# Mutating a nanobody against a tail assembly chaperone

The target is the tail assembly chaperone E/41/14-like protein from Microbacteriaceae.

Target sequence: MATVDITPSPRRKPLKVNYGDEQFLLSTRVPLELINAQDSIPRPKVMAGSQKDAYQQQVGIAVIAAFVENVIPEDFRAVLDLNDVAQVFEAWSEASGWGKSPSSDRSGGATKLSSSSNYDEAD

Starting nanobody, numbered sequentially rather than by an antibody scheme: EVKLVESGGGLVQPGGSLRLSCAASGSTSSVQSMGWYRQTPGKQRDLVADIFSDGILNYGDSVKGRFTISRDNTKNTVYLQMNSLKPEDTAVYYCYGRYYTPKSYWGQGTQVTVSS

The two are predicted to dock like this:
């Protein structure tokens, strides 16, 4: 019989959002749906000009839609104006650590190659 | 919202090197990519390089192999190391950031001049 002991990673505190006179709590756990949404948009062969802009817009739409569907509770979603979603996402991103990559913190003056980093030549 | 301040531009001879810095004030946690564009008078801004939030790097064809982009998340700073500079690299270099919420932010630009 094989056994493994896993120490859970530290939990991040939930994010409290004051929205007008109402208060809502958002989990700061990053749902797989956000990661899948970002990865579902294929990178164009030419990552420049209008193809880059279209790609980044599609990723943004997909990630924000997944955020609203999987992080925003139904009672908050019922009153949350679409114009305010960006501010909630920005605050949530900071609280959850969404979008931070550990490998980029170590690149200092050298984009040093760790085995787990970066595209190879295909740039 | 993020404010971007470039530094490190200047005059350099062909074959020389410069290092540009772009310091971001404010949170970059919701930023999809950060990078550099450049513009010569009368032309649109051209992509030079950017780095995505997941660490993936992207370079314009004319600078591949000569320029290197990097990021220091502890200082919220993006760097552009420019080697083997050519007169064609003369431009105003703009730092930019793009949020997932399709909003882009631009620095004020720094002049790079490559001339004898």
């Amino acid at each position: 019989m094989a056994t493994v002991d896993i120490t859970p990673s530290p939990r991040r505190k939930p994010l409290k959002v004051n929205y007008g006179d109402e208060q809502f709590l958002l989990s700061t756990r990053v749902p797989l749906e956000l990661i899948n949404a970002q990865d579902s948009i294929p990178r164009p062969k030419v990552m420049a000009g209008s193809q880059k802009d279209a790609y980044q817009q599609q990723v943004g739409i997909a990630v924000i839609a997944a955020f609203v569907e999987n992080v925003i509770p139904e009672d908050f979603r019922a009153v949350l104006d679409l114009n305010d979603v960006a501010q909630v996402f920005e605050a949530w991103s900071e609280a959850s650590g969404w979008g931070k990559s550990p490998s980029s913190d170590r690149s200092g003056g050298a984009t040093k190659l760790s085995s787990s980093s970066n595209y190879d030549e295909a740039d | 919202e993020v404010k971007l301040v470039e530094s490190g531009g200047g005059l350099v001879q062909p074959g020389g090197s410069l290092r540009l810095s772009c310091a971001a004030s404010g949170s970059t946690s919701s930023v999809q990519s950060m990078g550099w564009y450049r513009q010569t008078p009368g032309k649109q801004r051209d992509l030079v390089a950017d780095i995505f939030s997941d660490g993936i790097l992207n370079y314009g064809d004319s600078v591949k192999g000569r320029f290197t982009i990097s990021r220091d998340n502890t200082k919220n700073t993006v760097y552009l190391q420019m080697n083997s500079l050519k007169p064609e690299d003369t431009a105003v270099y703009y730092c930019y950031g793009r949020y997932y919420t399709p909003k882009s932010y631009w620095g004020q630009g720094t002049q790079v001049t490559v001339s004898s």

Every structure and outcome here is a model's prediction, and none has been tested by experiment.

1. Would you expect the binder mutations Ser30Leu in CDR1 and Arg98Leu in CDR3 to destabilise the complex? Yes, it is likely to be greatly destabilised. In the starting design, Ser30 sits against target Phe89 and Glu90, while Arg98 forms a salt bridge with target Asp53 and touches Gln56. Leucine is bulkier than serine and lacks arginine's charge, but the variant cannot be placed reliably on the target, so the cause is uncertain. The starting design remains the template, the best design so far, on which each variant is built.

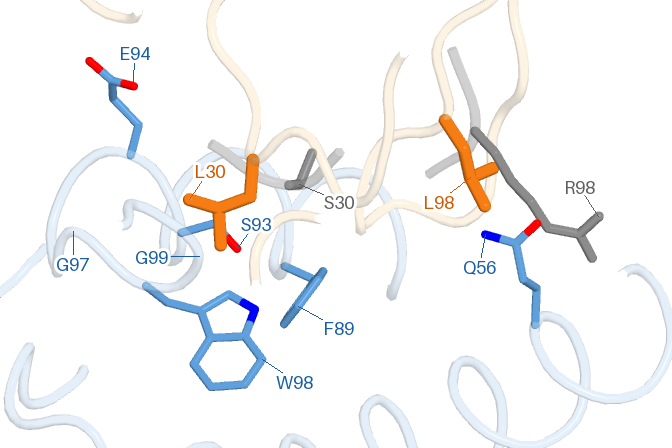
Ser30Leu and Arg98Leu overlaid on the template near target Gln56, Phe89 and Glu94, with old side chains gray, new ones orange and target residues blue. Only one of the repeated predictions is pictured each time, with dashes for its possible hydrogen bonds; the description keeps to bonds found in a majority of the models.

2. Is the variant with Ser30Ile and Gln32Asn, both in CDR1, worth pursuing for binding? No, it is predicted to bind far worse. Isoleucine brings a branched, nonpolar group to the site beside target Phe89 and Glu90, and asparagine shortens the side chain that rests on target Gln56. Crowding and lost reach are both plausible, though there is no dependable model of this complex to tell them apart.

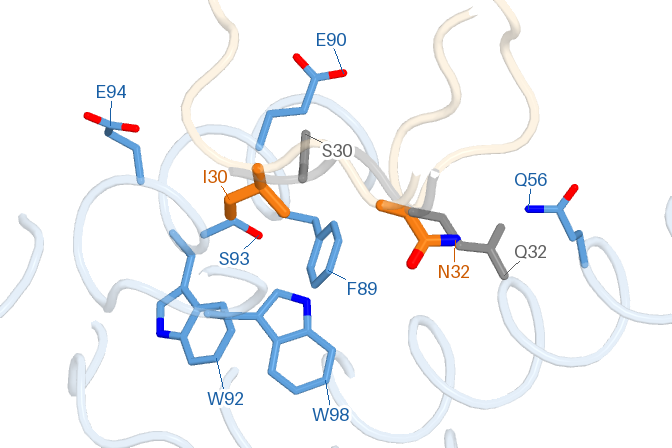
Ser30Ile and Gln32Asn overlaid on the template near target Gln56, Phe89 and Glu90.

3. Are Ser33Met in CDR1 and Phe52Tyr in CDR2 together beneficial, detrimental or neutral? Strongly detrimental, by prediction. Both original residues meet target Gln56, Ser33 through a hydrogen bond and Phe52 through packing that extends to target Met47. The larger replacements may overfill this space, but how the variant would dock is unclear.

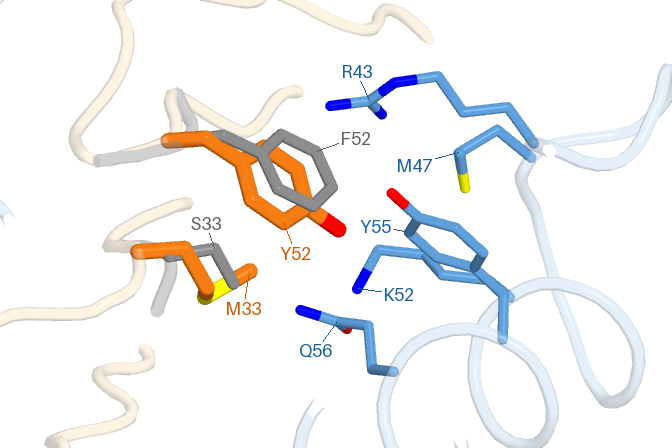
Ser33Met and Phe52Tyr overlaid on the template near target Met47, Tyr55 and Gln56.

4. Would you expect Asp54Asn in CDR2 and Tyr99Arg in CDR3 to destabilise the complex? Yes, a large loss of stability is predicted. Neutral asparagine cannot keep the salt bridge from Asp54 to target Arg43. Arginine might seem to suit target Glu90, which Tyr99 touches, but the variant settles into no trustworthy arrangement, and neither mutation can be blamed alone.

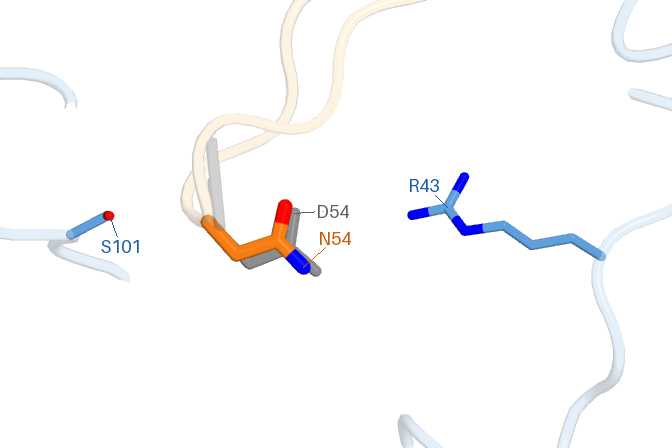
Asp54Asn overlaid on the template near target Arg43 and Ser101.

5. Is the variant with Ile56Phe in CDR2 and Arg98Tyr in CDR3 worth pursuing? Yes, it is predicted to bind better, and it becomes the template. Ile56 lies against target Arg43 and Tyr119, whereas Phe56 lies against Arg43 and Met47, both good partners for an aromatic ring. Tyr98 keeps the contact with target Gln56 but gives up the salt bridge to Asp53, which therefore seems dispensable here. Binder Ser29 also gains a backbone hydrogen bond with target Gly99, and binder Gln32 reaches target Val59. Either mutation may be responsible for the gain.

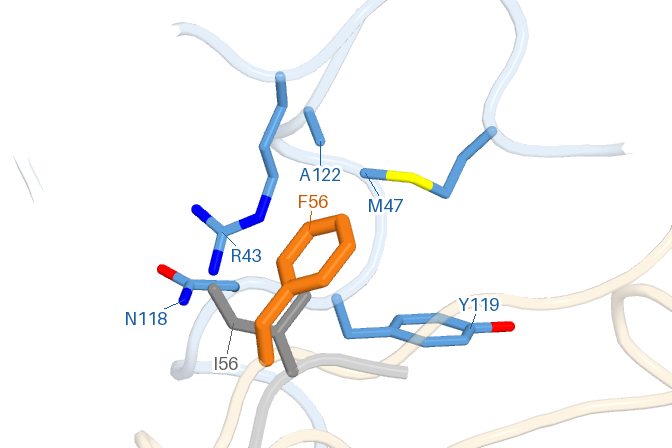
Ile56Phe with target Arg43, Met47 and Tyr119.

6. How would you class Ser29Phe in CDR1 with Tyr100Phe in CDR3: beneficial, detrimental or neutral? Detrimental, in the model. Phe29 lies along target Ser93, Glu94 and Lys100 but loses serine's hydrogen bonds to Glu94 and Gly99, and binder Ser27 loses its bond to Glu94 too. Phe100 keeps the hydrophobic contacts with target Val59, Val63, Phe89 and Trp98 while letting go of Gln38. Each mutation removes a hydroxyl, so lost polar contacts may explain the decline.

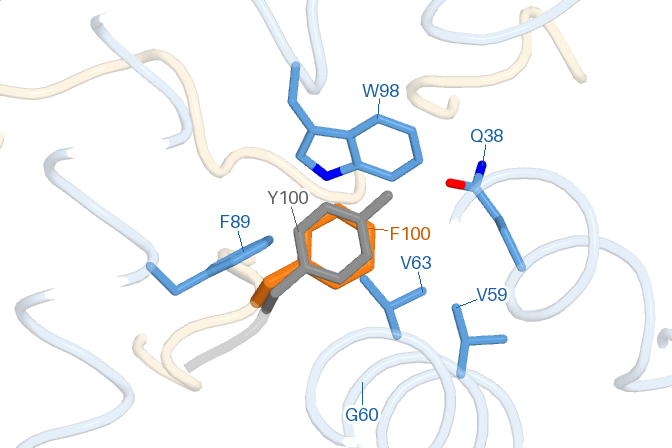
Tyr100Phe with target Gln38, Val59, Val63, Phe89 and Trp98.

7. Would you expect Ser29Phe and Ser33Asn, both in CDR1, to destabilise the complex? Yes, it is likely destabilised. Phe29 again trades hydrogen bonds to target Glu94 and Gly99 for packing. Asn33 still bonds to target Gln56, but the binder shifts, and its Gln32 no longer bonds to that glutamine nor its Phe52 packs against it. A mutated residue can keep its own contact while its neighbours lose theirs.

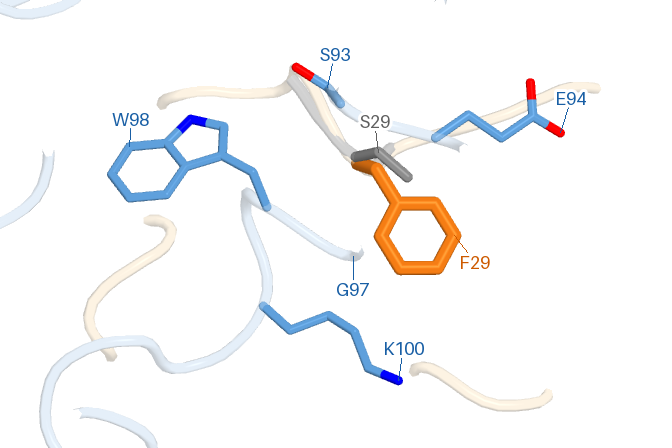
Ser29Phe with target Ser93, Glu94 and Lys100.

8. Is the variant with Ser53Thr in CDR2 and Tyr98Leu in CDR3 worth pursuing? No, its predicted binding is weaker. Ser53 only grazes the target, whereas Thr53 makes a backbone hydrogen bond with target Ser104 as the binder moves. Leu98 still rests on target Gln56. A flat ring may cover that glutamine better than leucine does, but the contacts give no clear explanation.

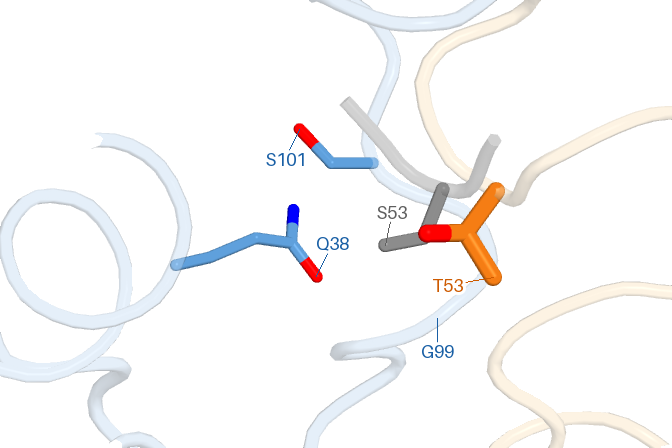
Ser53Thr with target Gln38, Gly99 and Ser101.

9. Are Phe56Val in CDR2 and Tyr98Arg in CDR3 beneficial, detrimental or neutral as a pair? The prediction is detrimental. Arg98 restores the salt bridge to target Asp53, while the short Val56 keeps target Arg43 but no longer reaches Met47, and the binder shifts. The recovered charge pair is not enough, which suggests that at least one of the two aromatic rings is valuable.

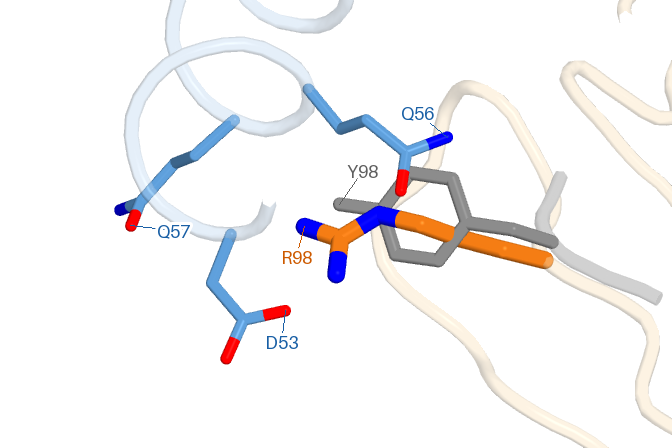
Tyr98Arg with target Asp53, Gln56 and Gln57.

10. Would you expect Ser30Ile in CDR1 and Ser53Gly in CDR2 to destabilise the complex? Yes, and the predicted loss is large. Ile30 touches target Glu90 and Ser93 in place of Phe89 and Glu90, and Gly53 makes no lasting contact. The binder moves, and its Ser29 loses the hydrogen bonds to target Glu94 and Gly99. Bulk at position 30 may displace CDR1, which would fit variants 1 and 2, although each carries a second mutation.

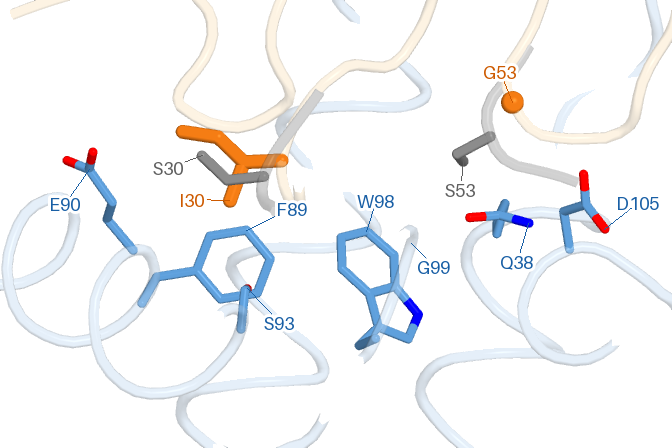
Ser30Ile and Ser53Gly with target Gln38, Phe89, Glu90 and Ser93.

11. Is the variant with Tyr99Lys and Tyr100Phe, both in CDR3, worth pursuing? Yes, it is expected to bind better, and both mutations join the template. Tyr99 has no steady partner in the previous template, whereas Lys99 lies along target Glu90 and forms a salt bridge with it. Phe100 occupies the largely hydrophobic pocket of target Gln38, Val59, Gly60, Val63, Phe89 and Trp98. It cannot hydrogen-bond to Gln38, but binder Ser53 takes over that role as the nanobody shifts, and binder Thr28 and Ser29 gain backbone bonds to target Glu94. The new charge pair is a plausible cause, though it is not tested alone.

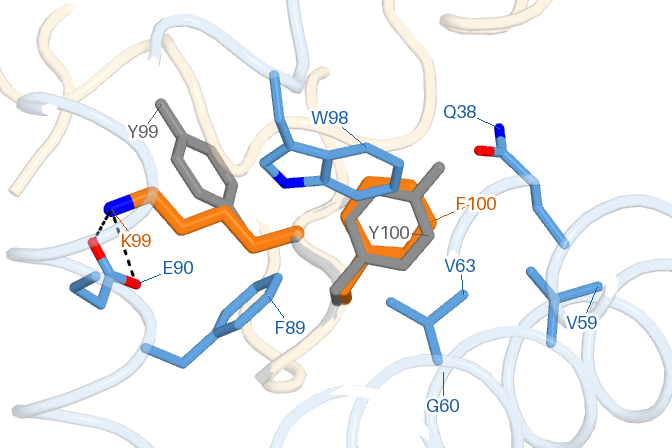
Tyr99Lys and Tyr100Phe with target Gln38, Val59, Phe89, Glu90 and Trp98.

12. On this template, are the CDR1 mutations Ser29Phe and Ser33Asn beneficial, detrimental or neutral? They are predicted to be strongly detrimental. Phe29 spreads over target Ser93, Glu94, Gly97 and Lys100, but the hydrogen bonds from binder positions 28 and 29 to Glu94 disappear. Asn33 keeps its bond to target Gln56 and binder Tyr96 gains one, while binder Gln32 loses its own. Broader packing seems a poor substitute for the original polar network.

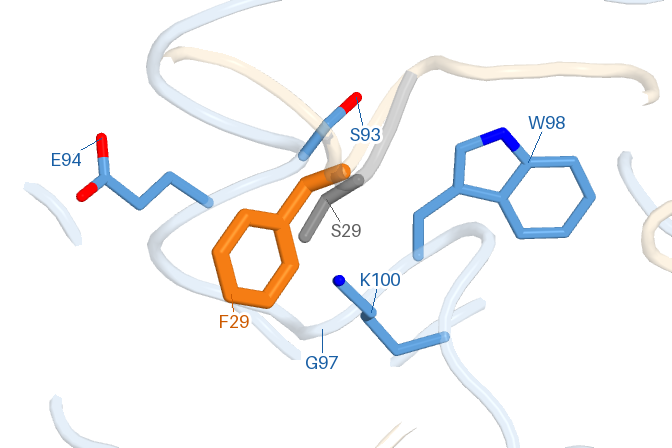
Ser29Phe with target Ser93, Glu94, Gly97 and Lys100.

13. Would you expect Val31Ile and Ser33Asn in CDR1 to destabilise the complex? Yes, it is likely less stable. Position 31 makes no steady target contact with either side chain. Asn33 bonds to target Gln56, but binder Tyr96 again replaces Gln32 as a hydrogen-bond partner there, and binder Phe52 comes away from target Met47 and Gln56. This recurring rearrangement suggests that asparagine is too large for position 33.

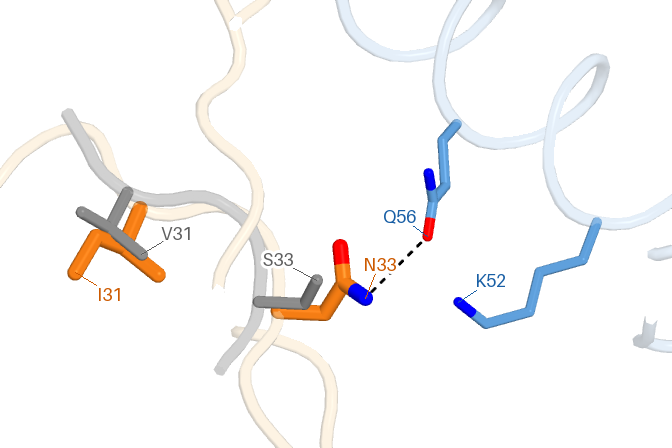
Val31Ile and Ser33Asn with target Lys52 and Gln56.

14. Is it worth restoring two starting residues with Phe56Ile in CDR2 and Phe100Tyr in CDR3? No, the variant is predicted to bind worse. Ile56 touches target Arg43 but misses Met47, as valine does in variant 9. Tyr100 keeps the pocket contacts and regains its hydrogen bond to target Gln38, but binder Ser53 loses its bond to the same residue. One polar contact thus replaces another, leaving the lost methionine contact as a possible cause.

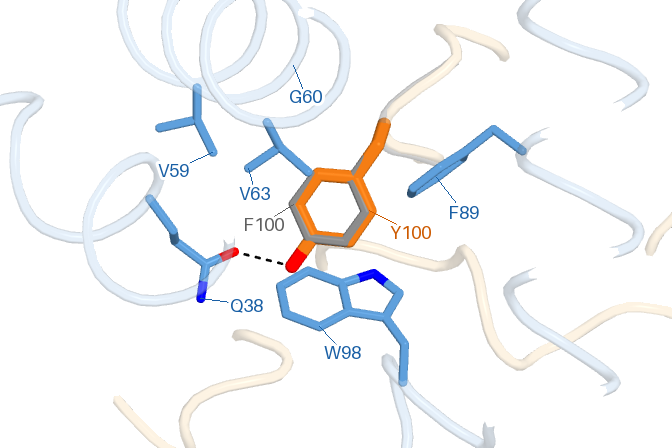
Phe100Tyr with target Gln38, Val59, Val63, Phe89 and Trp98.

15. Which word fits Ile51Leu with Ser53Asn, both in CDR2: beneficial, detrimental or neutral? Neutral, as predicted binding is about the same, so the template is kept. Neither residue at position 51 engages the target steadily, and the amide of Asn53 bonds to target Gln38 as the serine does. The preserved bond may explain the tolerance, even though the binder shifts and its Phe52 leaves target Met47.

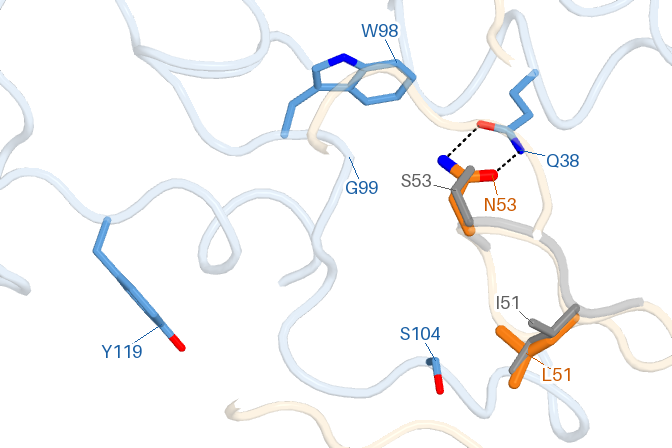
Ile51Leu and Ser53Asn with target Gln38, Trp98 and Gly99.

16. Would you expect Ser33Asn in CDR1 and Ile51Met in CDR2 to destabilise the complex? Yes, it is likely much less stable. Met51, like isoleucine, has no regular target partner. Asn33 holds target Gln56, but binder Gln32 loses its hydrogen bond and binder Phe52 its packing there, while binder Tyr96 gains a bond. Binder Asn76 also loses a bond to target Lys100. The pattern again points to Asn33, though methionine may add an indirect cost.

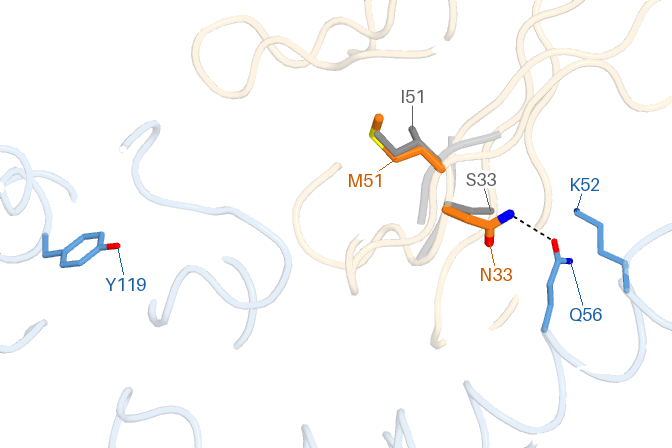
Ser33Asn and Ile51Met with target Lys52, Gln56 and Tyr119.

17. Is the CDR1 variant with Ser29Asp and Ser33Asp worth pursuing? No, its modelled binding is far weaker. Both aspartates find salt bridges, Asp29 with target Lys100 and Asp33 with target Lys52. However, Asp29 puts a negative charge beside target Glu94, whose hydrogen bonds with binder positions 28 and 29 are lost. Binder Gln32 also loses its bond to target Gln56, and binder Phe56 leaves target Met47. Repulsion and disrupted contacts probably outweigh the new charge pairs.

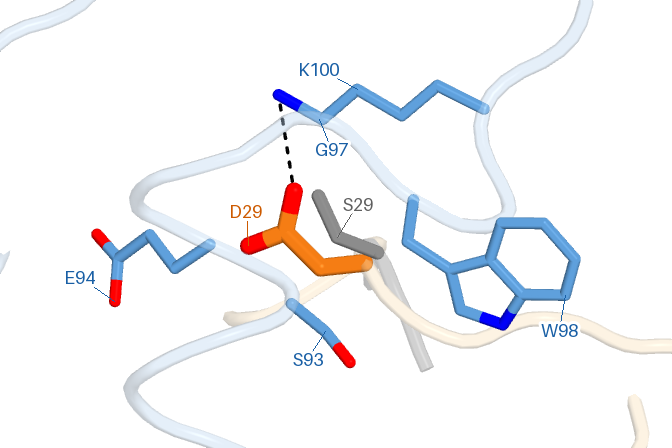
Ser29Asp with target Ser93, Glu94 and Lys100.

18. Are Val31Ile in CDR1 and Pro102Gly in CDR3 together beneficial, detrimental or neutral? Beneficial, by prediction, and both enter the template. Neither position touches the target steadily before or after, and binder Ser30 even loses its packing against target Phe89, so the contacts do not explain the gain. Isoleucine could improve packing within the binder, or glycine could let CDR3 relax, but both ideas are conjecture.

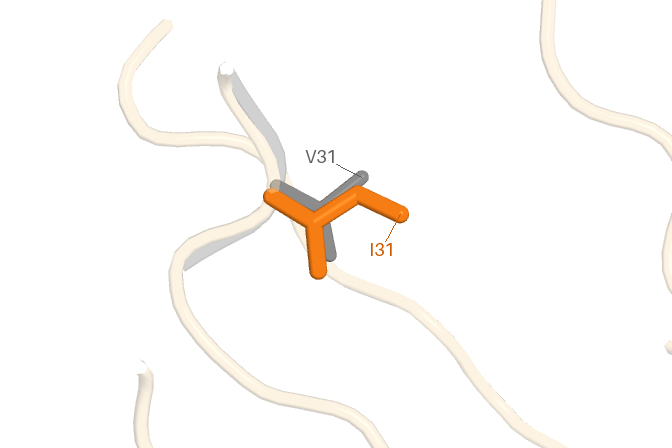
Val31Ile, with no target residue near enough to be drawn.

19. Would you expect Gly55Gln and Asn58Ile in CDR2 to destabilise the complex? Yes, it is likely destabilised, and the template stands. Gly55 brushes target Arg106 and Ser107, whereas Gln55 finds no steady partner. Ile58 touches target Met47 and Lys52 but cannot make asparagine's hydrogen bond to the Met47 backbone. Losing that bond, or glycine's backbone freedom, may cost more than the added packing returns.

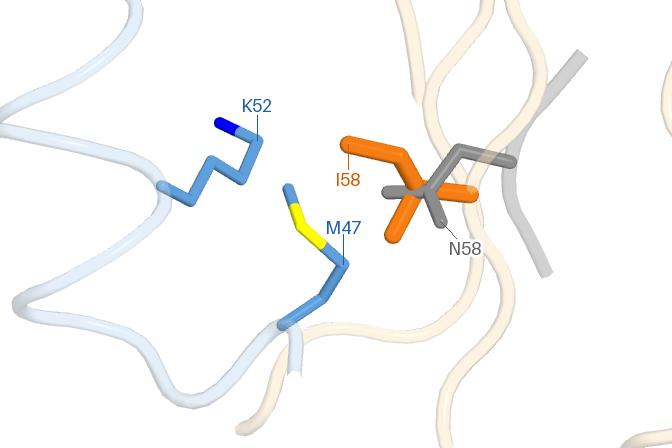
Asn58Ile with target Met47 and Lys52.

The best design overall is variant 18, which carries Val31Ile, Ile56Phe, Arg98Tyr, Tyr99Lys, Tyr100Phe and Pro102Gly. It is predicted to bind far better than the starting nanobody, and its interface is modelled with confidence.

Final sequence: EVKLVESGGGLVQPGGSLRLSCAASGSTSSIQSMGWYRQTPGKQRDLVADIFSDGFLNYGDSVKGRFTISRDNTKNTVYLQMNSLKPEDTAVYYCYGYKFTGKSYWGQGTQVTVSS

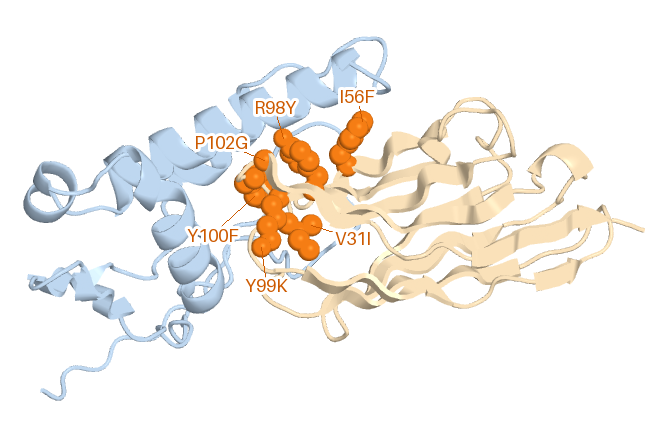
The whole final complex, with the target pale blue, the binder pale orange and the side chains that differ from the start as orange spheres.

Against this target, the predictions favor aromatic packing surrounded by closely fitted polar contacts. In CDR3, they favor Phe100 in the pocket lined by target Val59, Val63, Phe89 and Trp98, a lysine at 99 to pair with target Glu90, and Tyr98 against target Gln56. In CDR2, they favor a ring at 56 that spans target Arg43 and Met47. The best design also keeps binder Phe52 against target Met47, Tyr55 and Gln56, binder Asp50 and Asp54 paired with target Lys52 and Arg43 respectively, and binder Asn58 bonded to the target backbone. At binder position 53, either serine or asparagine can bond to target Gln38.

In CDR1, the predictions favor small hydrogen-bonding side chains: Ser29 for target Glu94, Ser30 for target Glu90, and Ser33, alongside Gln32, for target Gln56. Because the mutations come in pairs, each single-position preference is an inference. The predictions argue against enlarging any of those three serines, placing an acid beside target Glu94, or replacing the ring at binder position 56 with a smaller aliphatic group, even when the variant gains packing or a salt bridge in return.